Scientist: A lysine on one strand of our target, a bacterial plasmid stabilization protein, meets both the heavy and the light chain of the starting antibody Fv.

The target is: MNSSENSTYKVQLLAQPRSYLKRVDRATQKRIATAIEAISANPVSGPNIKPLRGFTQKYRYRVGDIRIIYNVKIEERLIIIEVIGPRGDVYKK

The starting design is: VH: QVQLVQSGAEVKKPGASVKVSCKAFGYDFILFRMHWVRQAPGQGLEWVGWILPWSGGAKYAQKFQGRVTMTRDTSISTAYMELSRLRSDDTAVYYCARDALPIEDYDLGVWGQGTMVTVSS VL: DIQMTQSPSSVSASVGDRVTIACRASQDIYKYLNWYQQRPGKAPQLLIYAASNLASGVPSRFSGSGSGTDFTLTINSLQPEDFATYYCQQGFGRYLTFGGGTKLEIK

The predicted pose of the binder on its target:
Amino acid sequence: MNSSENSTYKVQLLAQPRSYLKRVDRATQKRIATAIEAISANPVSGPNIKPLRGFTQKYRYRVGDIRIIYNVKIEERLIIIEVIGPRGDVYKK
Amino acid sequence: QVQLVQSGAEVKKPGASVKVSCKAFGYDFILFRMHWVRQAPGQGLEWVGWILPWSGGAKYAQKFQGRVTMTRDTSISTAYMELSRLRSDDTAVYYCARDALPIEDYDLGVWGQGTMVTVSS
Amino acid sequence: DIQMTQSPSSVSASVGDRVTIACRASQDIYKYLNWYQQRPGKAPQLLIYAASNLASGVPSRFSGSGSGTDFTLTINSLQPEDFATYYCQQGFGRYLTFGGGTKLEIK
Repeated sequence: MNSSENSTYKVQLLAQPRSYLKRVDRATQKRIATAIEAISANPVSGPNIKPLRGFTQKYRYRVGDIRIIYNVKIEERLIIIEVIGPRGDVYKK
Repeated sequence: QVQLVQSGAEVKKPGASVKVSCKAFGYDFILFRMHWVRQAPGQGLEWVGWILPWSGGAKYAQKFQGRVTMTRDTSISTAYMELSRLRSDDTAVYYCARDALPIEDYDLGVWGQGTMVTVSS
Repeated sequence: DIQMTQSPSSVSASVGDRVTIACRASQDIYKYLNWYQQRPGKAPQLLIYAASNLASGVPSRFSGSGSGTDFTLTINSLQPEDFATYYCQQGFGRYLTFGGGTKLEIK
């Protein structure tokens, strides 16, 4: 299917991602914001994307040592950013 | 305390360019998309485009493609909109407006005071 | 582009009245519809986001409803300070678009 800009998803951050962004330095904020932009353009495939085992709609995006856990709601064209943090922390939920 | 303060009114001749500034206060400038919206006298709101402060990437409404450039300077938390080859129908108040929440889309939650740009021969 | 059509273009009402303003999108925009209030000589202010959520500080007499293509802004018990122009705006597409506005005049 075409990867036109018309297929870009809307993004919503849950509370933990918002709190995490407030705690990290500016360089890390830029890396995370850029990653989320990339997720919104192509949420289900890419070198940094893997589906989470046991979930039909959840993925993780890696940014160096950081992982972004998100849910893709295709019907609403919506991405919900659920957790952001170091890889050892995000899988504990 | 969250505030957007825009540069002052401009009077220009047709064919000239204008660059409007929007200085942000009281929040993490790089985390929020910045929009530009204009309003001709007695008319409705018209979206011009947005810029992503974290990357410098921008998107423009089709009618402004080729005439508008949006930039920012993160060191002074300031966004800019430059409109070239001005015409009399570019006369409008130009607003900057920030998304309500970080990174999220298109709820224009904080507005600047507006900058009147008058284009007359 | 997603066209937004507002109706009516103007309405006159009395203090205490209930006023309803409609907004229609040219395609499904799900719940991604915002409402703004603009008083004369002032910048617009976000009133409602995601169709039905009141922005911070907005009085509870304002409410929004709808999804898909048809949306409504309702003002219960109209107050003198509600004299303004109201705009809907879709935030679903890559390009934002506004409705043409509804001017609310207080009798």

What surrounds that lysine?

Colleague: It is K10, with numbering sequential along each chain. The light chain meets it and target E75 to R77, while the heavy chain reaches along the strand to L13 and over helical residues from R18 to E37. Every structure and outcome here is computed, not measured.

Scientist: How does heavy K59→H + light G91→D fare?

Colleague: It is far less likely to bind, by the model, and has no reliable pose. Heavy K59 has no steady target contact, whereas the backbone of light G91, in CDR-L3, hydrogen-bonds to target K10. A side chain may crowd that spot, but the two mutations cannot be separated.

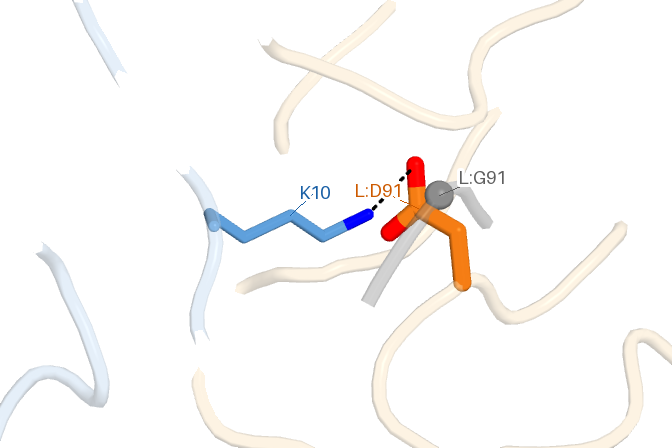
Light G91→D beside target K10, with the old residue gray, the new one orange and the target blue. In every panel, a dashed line is a polar contact in that particular model; a bond that most other predictions lack is treated as absent in the text.

Scientist: What about heavy I103→Y, in CDR-H3?

Colleague: A large predicted loss. Isoleucine sits against a nonpolar patch of target L13, A33 and I36, and the tyrosine mutant cannot be placed with confidence. Its ring is probably too bulky.

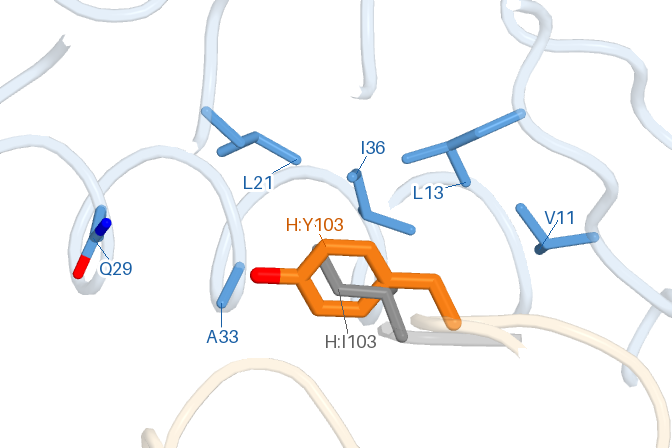
Heavy I103→Y among target L13, A33 and I36.

Scientist: And heavy I103→Q?

Colleague: That is predicted to be severely damaging too, leaving the pose uncertain. Glutamine is slimmer than tyrosine, but burying its polar amide against hydrocarbon is likely to be costly.

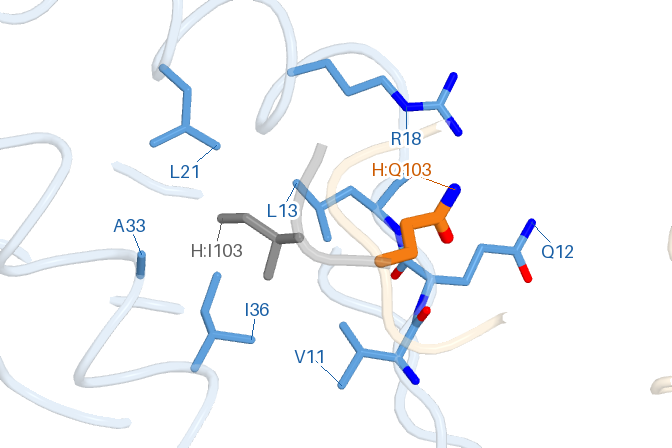
Heavy I103→Q, laid onto the earlier pose, near target L13, A33 and I36.

Scientist: What does heavy W54→P do in CDR-H2?

Colleague: The modelled interface deteriorates sharply. Tryptophan rests on target A33 and hydrogen-bonds to E37, while the mutant finds no convincing placement. Proline offers neither the broad ring nor the donor, and may also distort the loop.

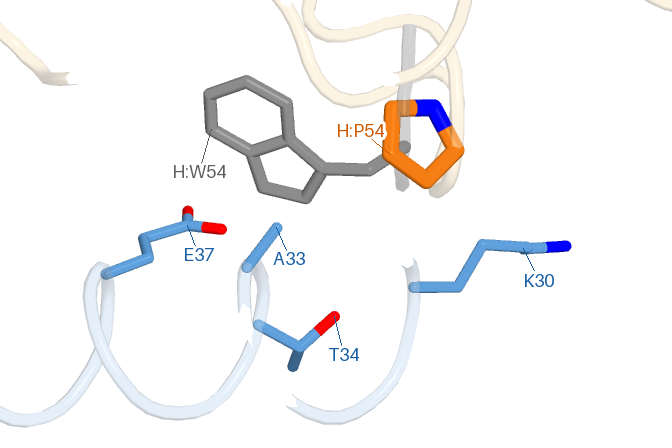
Heavy W54→P, laid onto the earlier pose, facing target A33 and E37.

Scientist: How about heavy I103→L?

Colleague: A predicted gain, making this the best design so far. Leucine keeps target L13 and A33 but gives up I36, so the contacts alone do not explain it. Perhaps its different branching fits more comfortably while staying nonpolar.

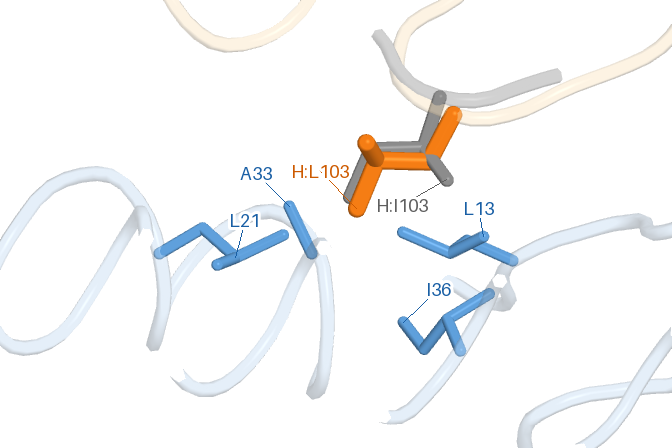
Heavy I103→L with target L13, A33 and I36.

Scientist: On that background, what comes of light Y32→V, in CDR-L1?

Colleague: The model makes it much less likely to bind. Tyrosine lies against target K10 and E76 and hydrogen-bonds to the E76 backbone. No dependable pose emerges with valine, which presumably cannot span that distance.

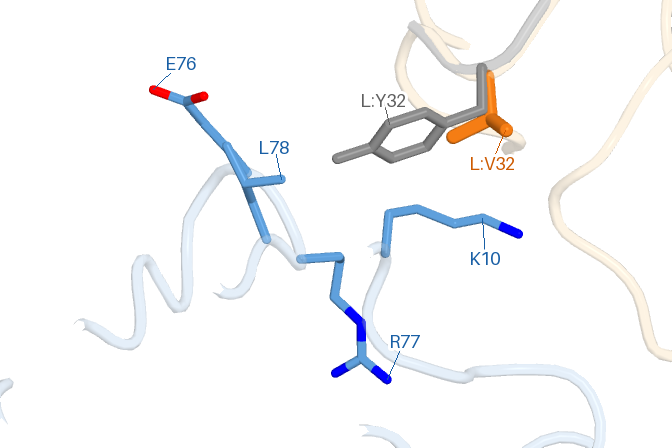
Light Y32→V, laid onto the earlier pose, near target K10 and E76.

Scientist: What about heavy E104→T, in CDR-H3?

Colleague: The modelled interface improves, and the mutation is carried forward. Glutamate touches target V11 and Q12, hydrogen-bonds to the L13 backbone and forms a salt bridge with R18. Threonine keeps only V11, so the contacts do not account for the gain. Possibly those polar bonds fail to repay the cost of stripping water from a charge.

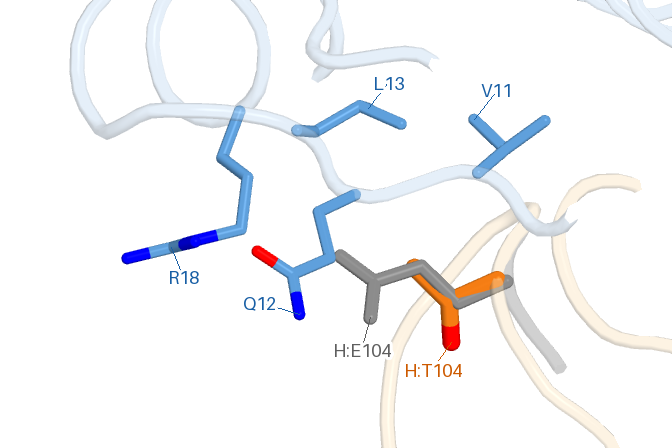
Heavy E104→T beside target V11, Q12, L13 and R18.

Scientist: And heavy Y106→F + light L96→W, in the two CDR3 loops?

Colleague: The pair is predicted to be advantageous, and both join the best design so far. Heavy Y106 only grazes target K10, but F106 settles against K10, V11, Q12 and L78. Light W96 brushes K10, where leucine has no steady contact. Heavy D105 also gains a salt bridge and a backbone hydrogen bond to K10, while light F92 loses its backbone bond to that lysine and heavy T104 eases off target V11. Dropping the hydroxyl may let the ring sit deeper, though neither mutation can take the credit alone.

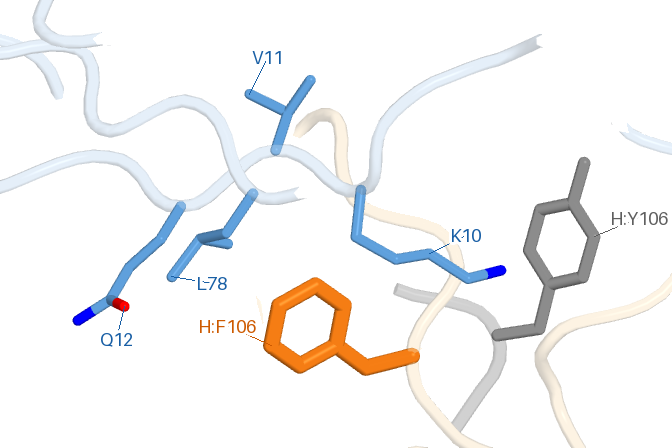
Heavy Y106→F with target K10, V11, Q12 and L78.

Scientist: How does heavy L31→F + light Y32→F compare?

Colleague: A predicted loss, so neither stays. Heavy position 31, in CDR-H1, touches target L21 and Q29 either way. Light F32 keeps target K10 and adds R77 and L78, but cannot hydrogen-bond to the E76 backbone. Elsewhere, heavy D28 gains a salt bridge with target R26, heavy I30 leaves target K30, and light F92 leaves R77. The missing hydroxyl is a plausible cause, but is not isolated.

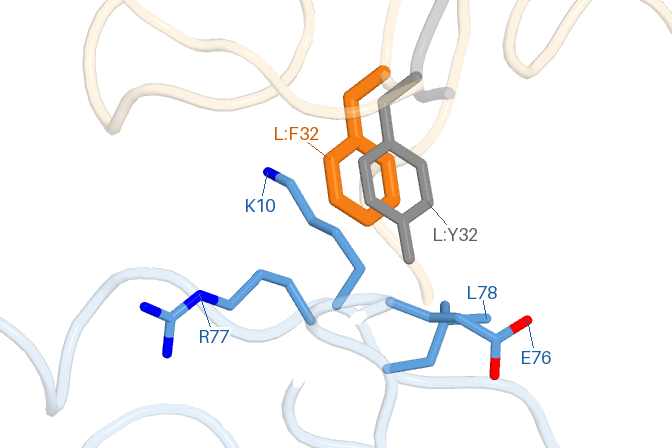
Light Y32→F among target K10, E76, R77 and L78.

Scientist: What of heavy L31→H + light K31→H?

Colleague: This mutant is predicted to be highly damaging, and its pose is unresolved. Heavy L31 ordinarily contacts target L21 and Q29, and light K31, in CDR-L1, forms a salt bridge with target E76. Histidine is more polar than leucine and mostly uncharged, so either mutation could be responsible.

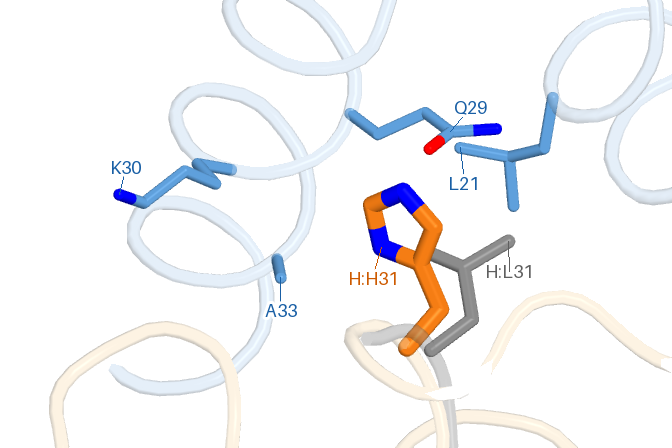
Heavy L31→H, laid onto the earlier pose, near target L21 and Q29.

Scientist: And heavy P102→I + light Y95→N, in the CDR3 loops?

Colleague: The modelled interface deteriorates greatly. Heavy P102 rests on target R18; isoleucine also reaches Q12 and L13, and light N95 newly skims target E5. But the pose shifts: heavy L103 loses target L13 and A33, and heavy D105 loses its backbone bond to K10. Proline's rigidity may be what holds those neighbours in place.

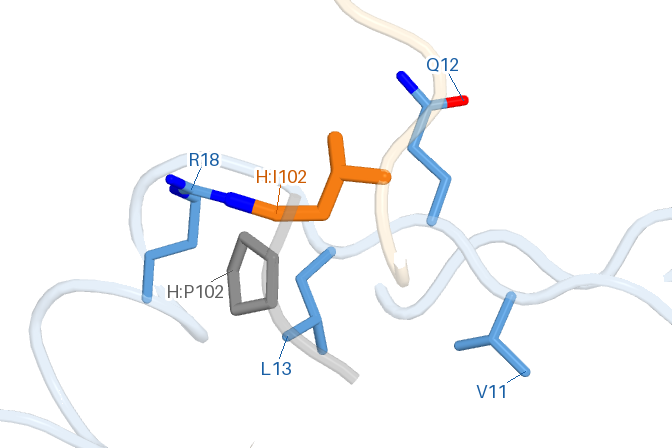
Heavy P102→I near target Q12, L13 and R18, with the old binder laid onto the new pose.

Scientist: What happens with heavy F106→D + light Y30→W?

Colleague: Binding becomes far less likely, by the model. Aspartate trades the ring's broad packing for a faint touch on target K10 and V11. In CDR-L1, light Y30 lies against target E76 and R77, whereas tryptophan only grazes E75 and E76. Heavy W54 also loses its packing on target E37, and heavy D105 its backbone bond to K10. A small charged group probably suits the ring's site poorly, though both mutations may contribute.

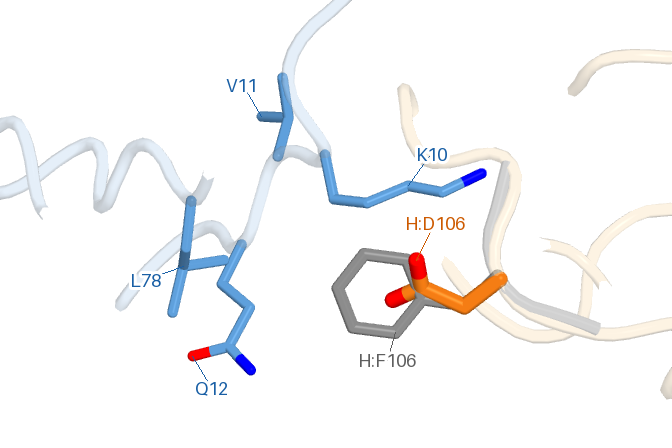
Heavy F106→D with target K10, V11, Q12 and L78.

Scientist: How about heavy T104→S?

Colleague: It is predicted to be tolerated, with no clear change, so threonine stays. Both residues just brush target V11, suggesting that threonine's methyl group adds little.

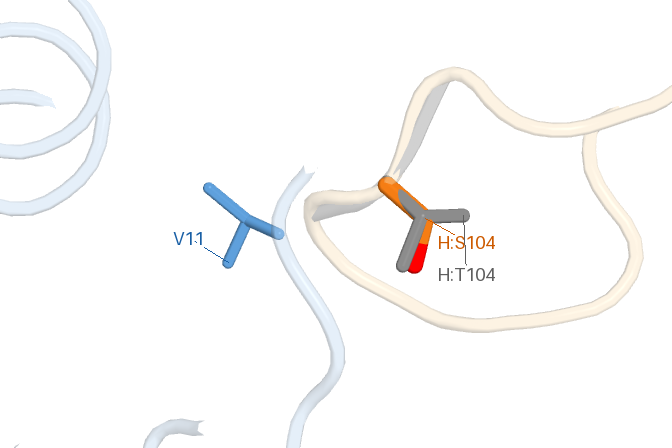
Heavy T104→S beside target V11.

Scientist: And light Y30→D?

Colleague: The predicted loss is large. Tyrosine's packing on target E76 and R77 dwindles to a slight contact with E76. Heavy W54, D105 and F106 also lose packing on target E37, K10 and V11, respectively. Aspartate removes the ring and probably suffers repulsion from the target's acidic E75 and E76.

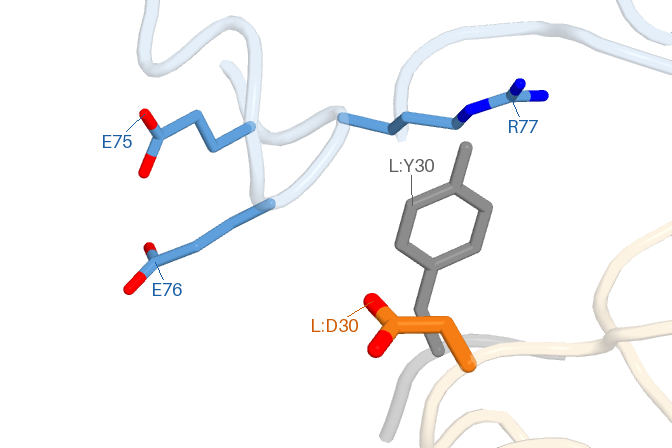
Light Y30→D facing target E75, E76 and R77.

Scientist: What does light Y95→N do by itself?

Colleague: The modelled interface holds about level, and the mutation is not kept. Neither residue contacts the target steadily. That points to heavy P102→I, alone or in combination, as the source of the earlier pair's loss.

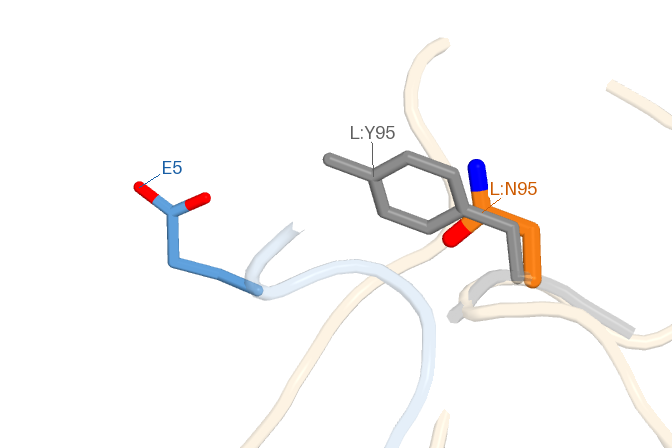
Light Y95→N with target E5.

Scientist: What about heavy W54→H?

Colleague: It is less likely to bind, by the model, so tryptophan stays. Histidine keeps target A33 but loses both the packing and the hydrogen bond with E37, probably because its smaller ring falls short. New hydrogen bonds from heavy D28 to target Q29 and from the heavy T74 backbone to target R26 do not compensate, nor does heavy L103 reaching target I36.

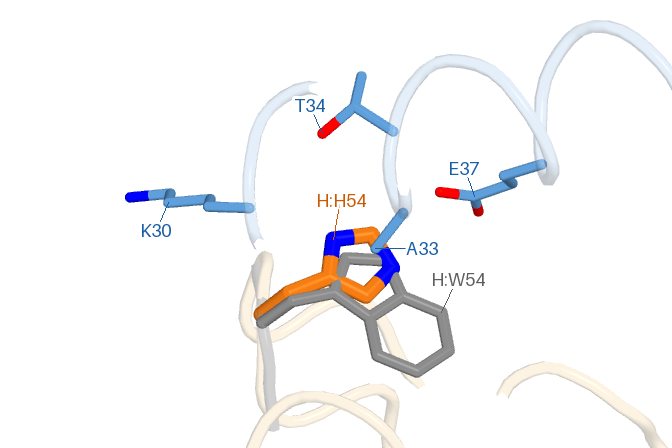
Heavy W54→H beside target A33 and E37.

Scientist: And light R94→A, in CDR-L3?

Colleague: Neither a predicted gain nor a loss, and arginine remains. It leans on target E5, which alanine does not steadily reach, so that loop contact seems dispensable.

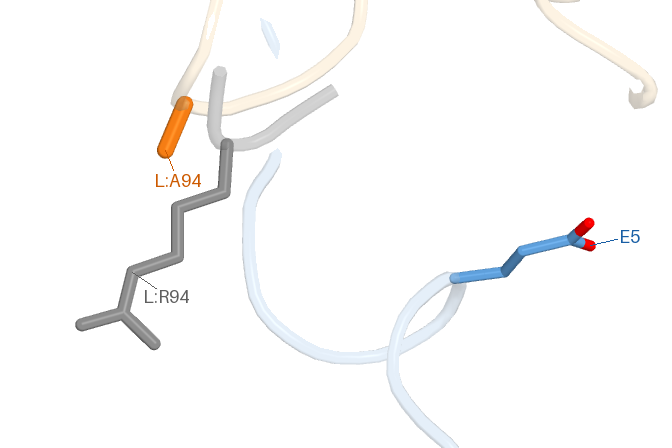
Light R94→A with target E5.

Scientist: Which design is best overall?

Colleague: The one carrying heavy I103→L + heavy E104→T + heavy Y106→F + light L96→W. By the model, it is far more likely to bind than the start, and its interface is predicted with confidence.

Its sequence is: VH: QVQLVQSGAEVKKPGASVKVSCKAFGYDFILFRMHWVRQAPGQGLEWVGWILPWSGGAKYAQKFQGRVTMTRDTSISTAYMELSRLRSDDTAVYYCARDALPLTDFDLGVWGQGTMVTVSS VL: DIQMTQSPSSVSASVGDRVTIACRASQDIYKYLNWYQQRPGKAPQLLIYAASNLASGVPSRFSGSGSGTDFTLTINSLQPEDFATYYCQQGFGRYWTFGGGTKLEIK

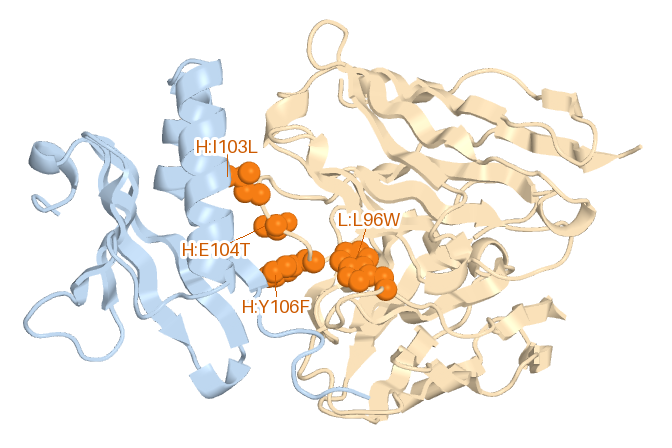
The whole final complex, with the target pale blue, the binder pale orange and side chains that differ from the start as orange spheres.

Scientist: So what does this target want from a binder?

Colleague: The predictions favor enclosing target K10 with aspartate at heavy 105, aromatic rings at heavy 106 and light 32, and the backbone of light G91. Around target E76, they favor tyrosines at light 30 and 32, with light K31 supplying the opposite charge. On the helical side, they favor leucine at heavy 103 against target L13 and A33, tryptophan at heavy 54 reaching E37, and probably proline at heavy 102. A small hydroxyl side chain does better than glutamate at heavy 104, while light 94 and 95 appear permissive.

They argue against bulky or polar residues at heavy 103, smaller ones at heavy 54, valine at light 32 and an acid at light 30. Aspartate at heavy 106 or light 91 and histidine at either chain's position 31 are also suspect, though that evidence comes only from paired mutations.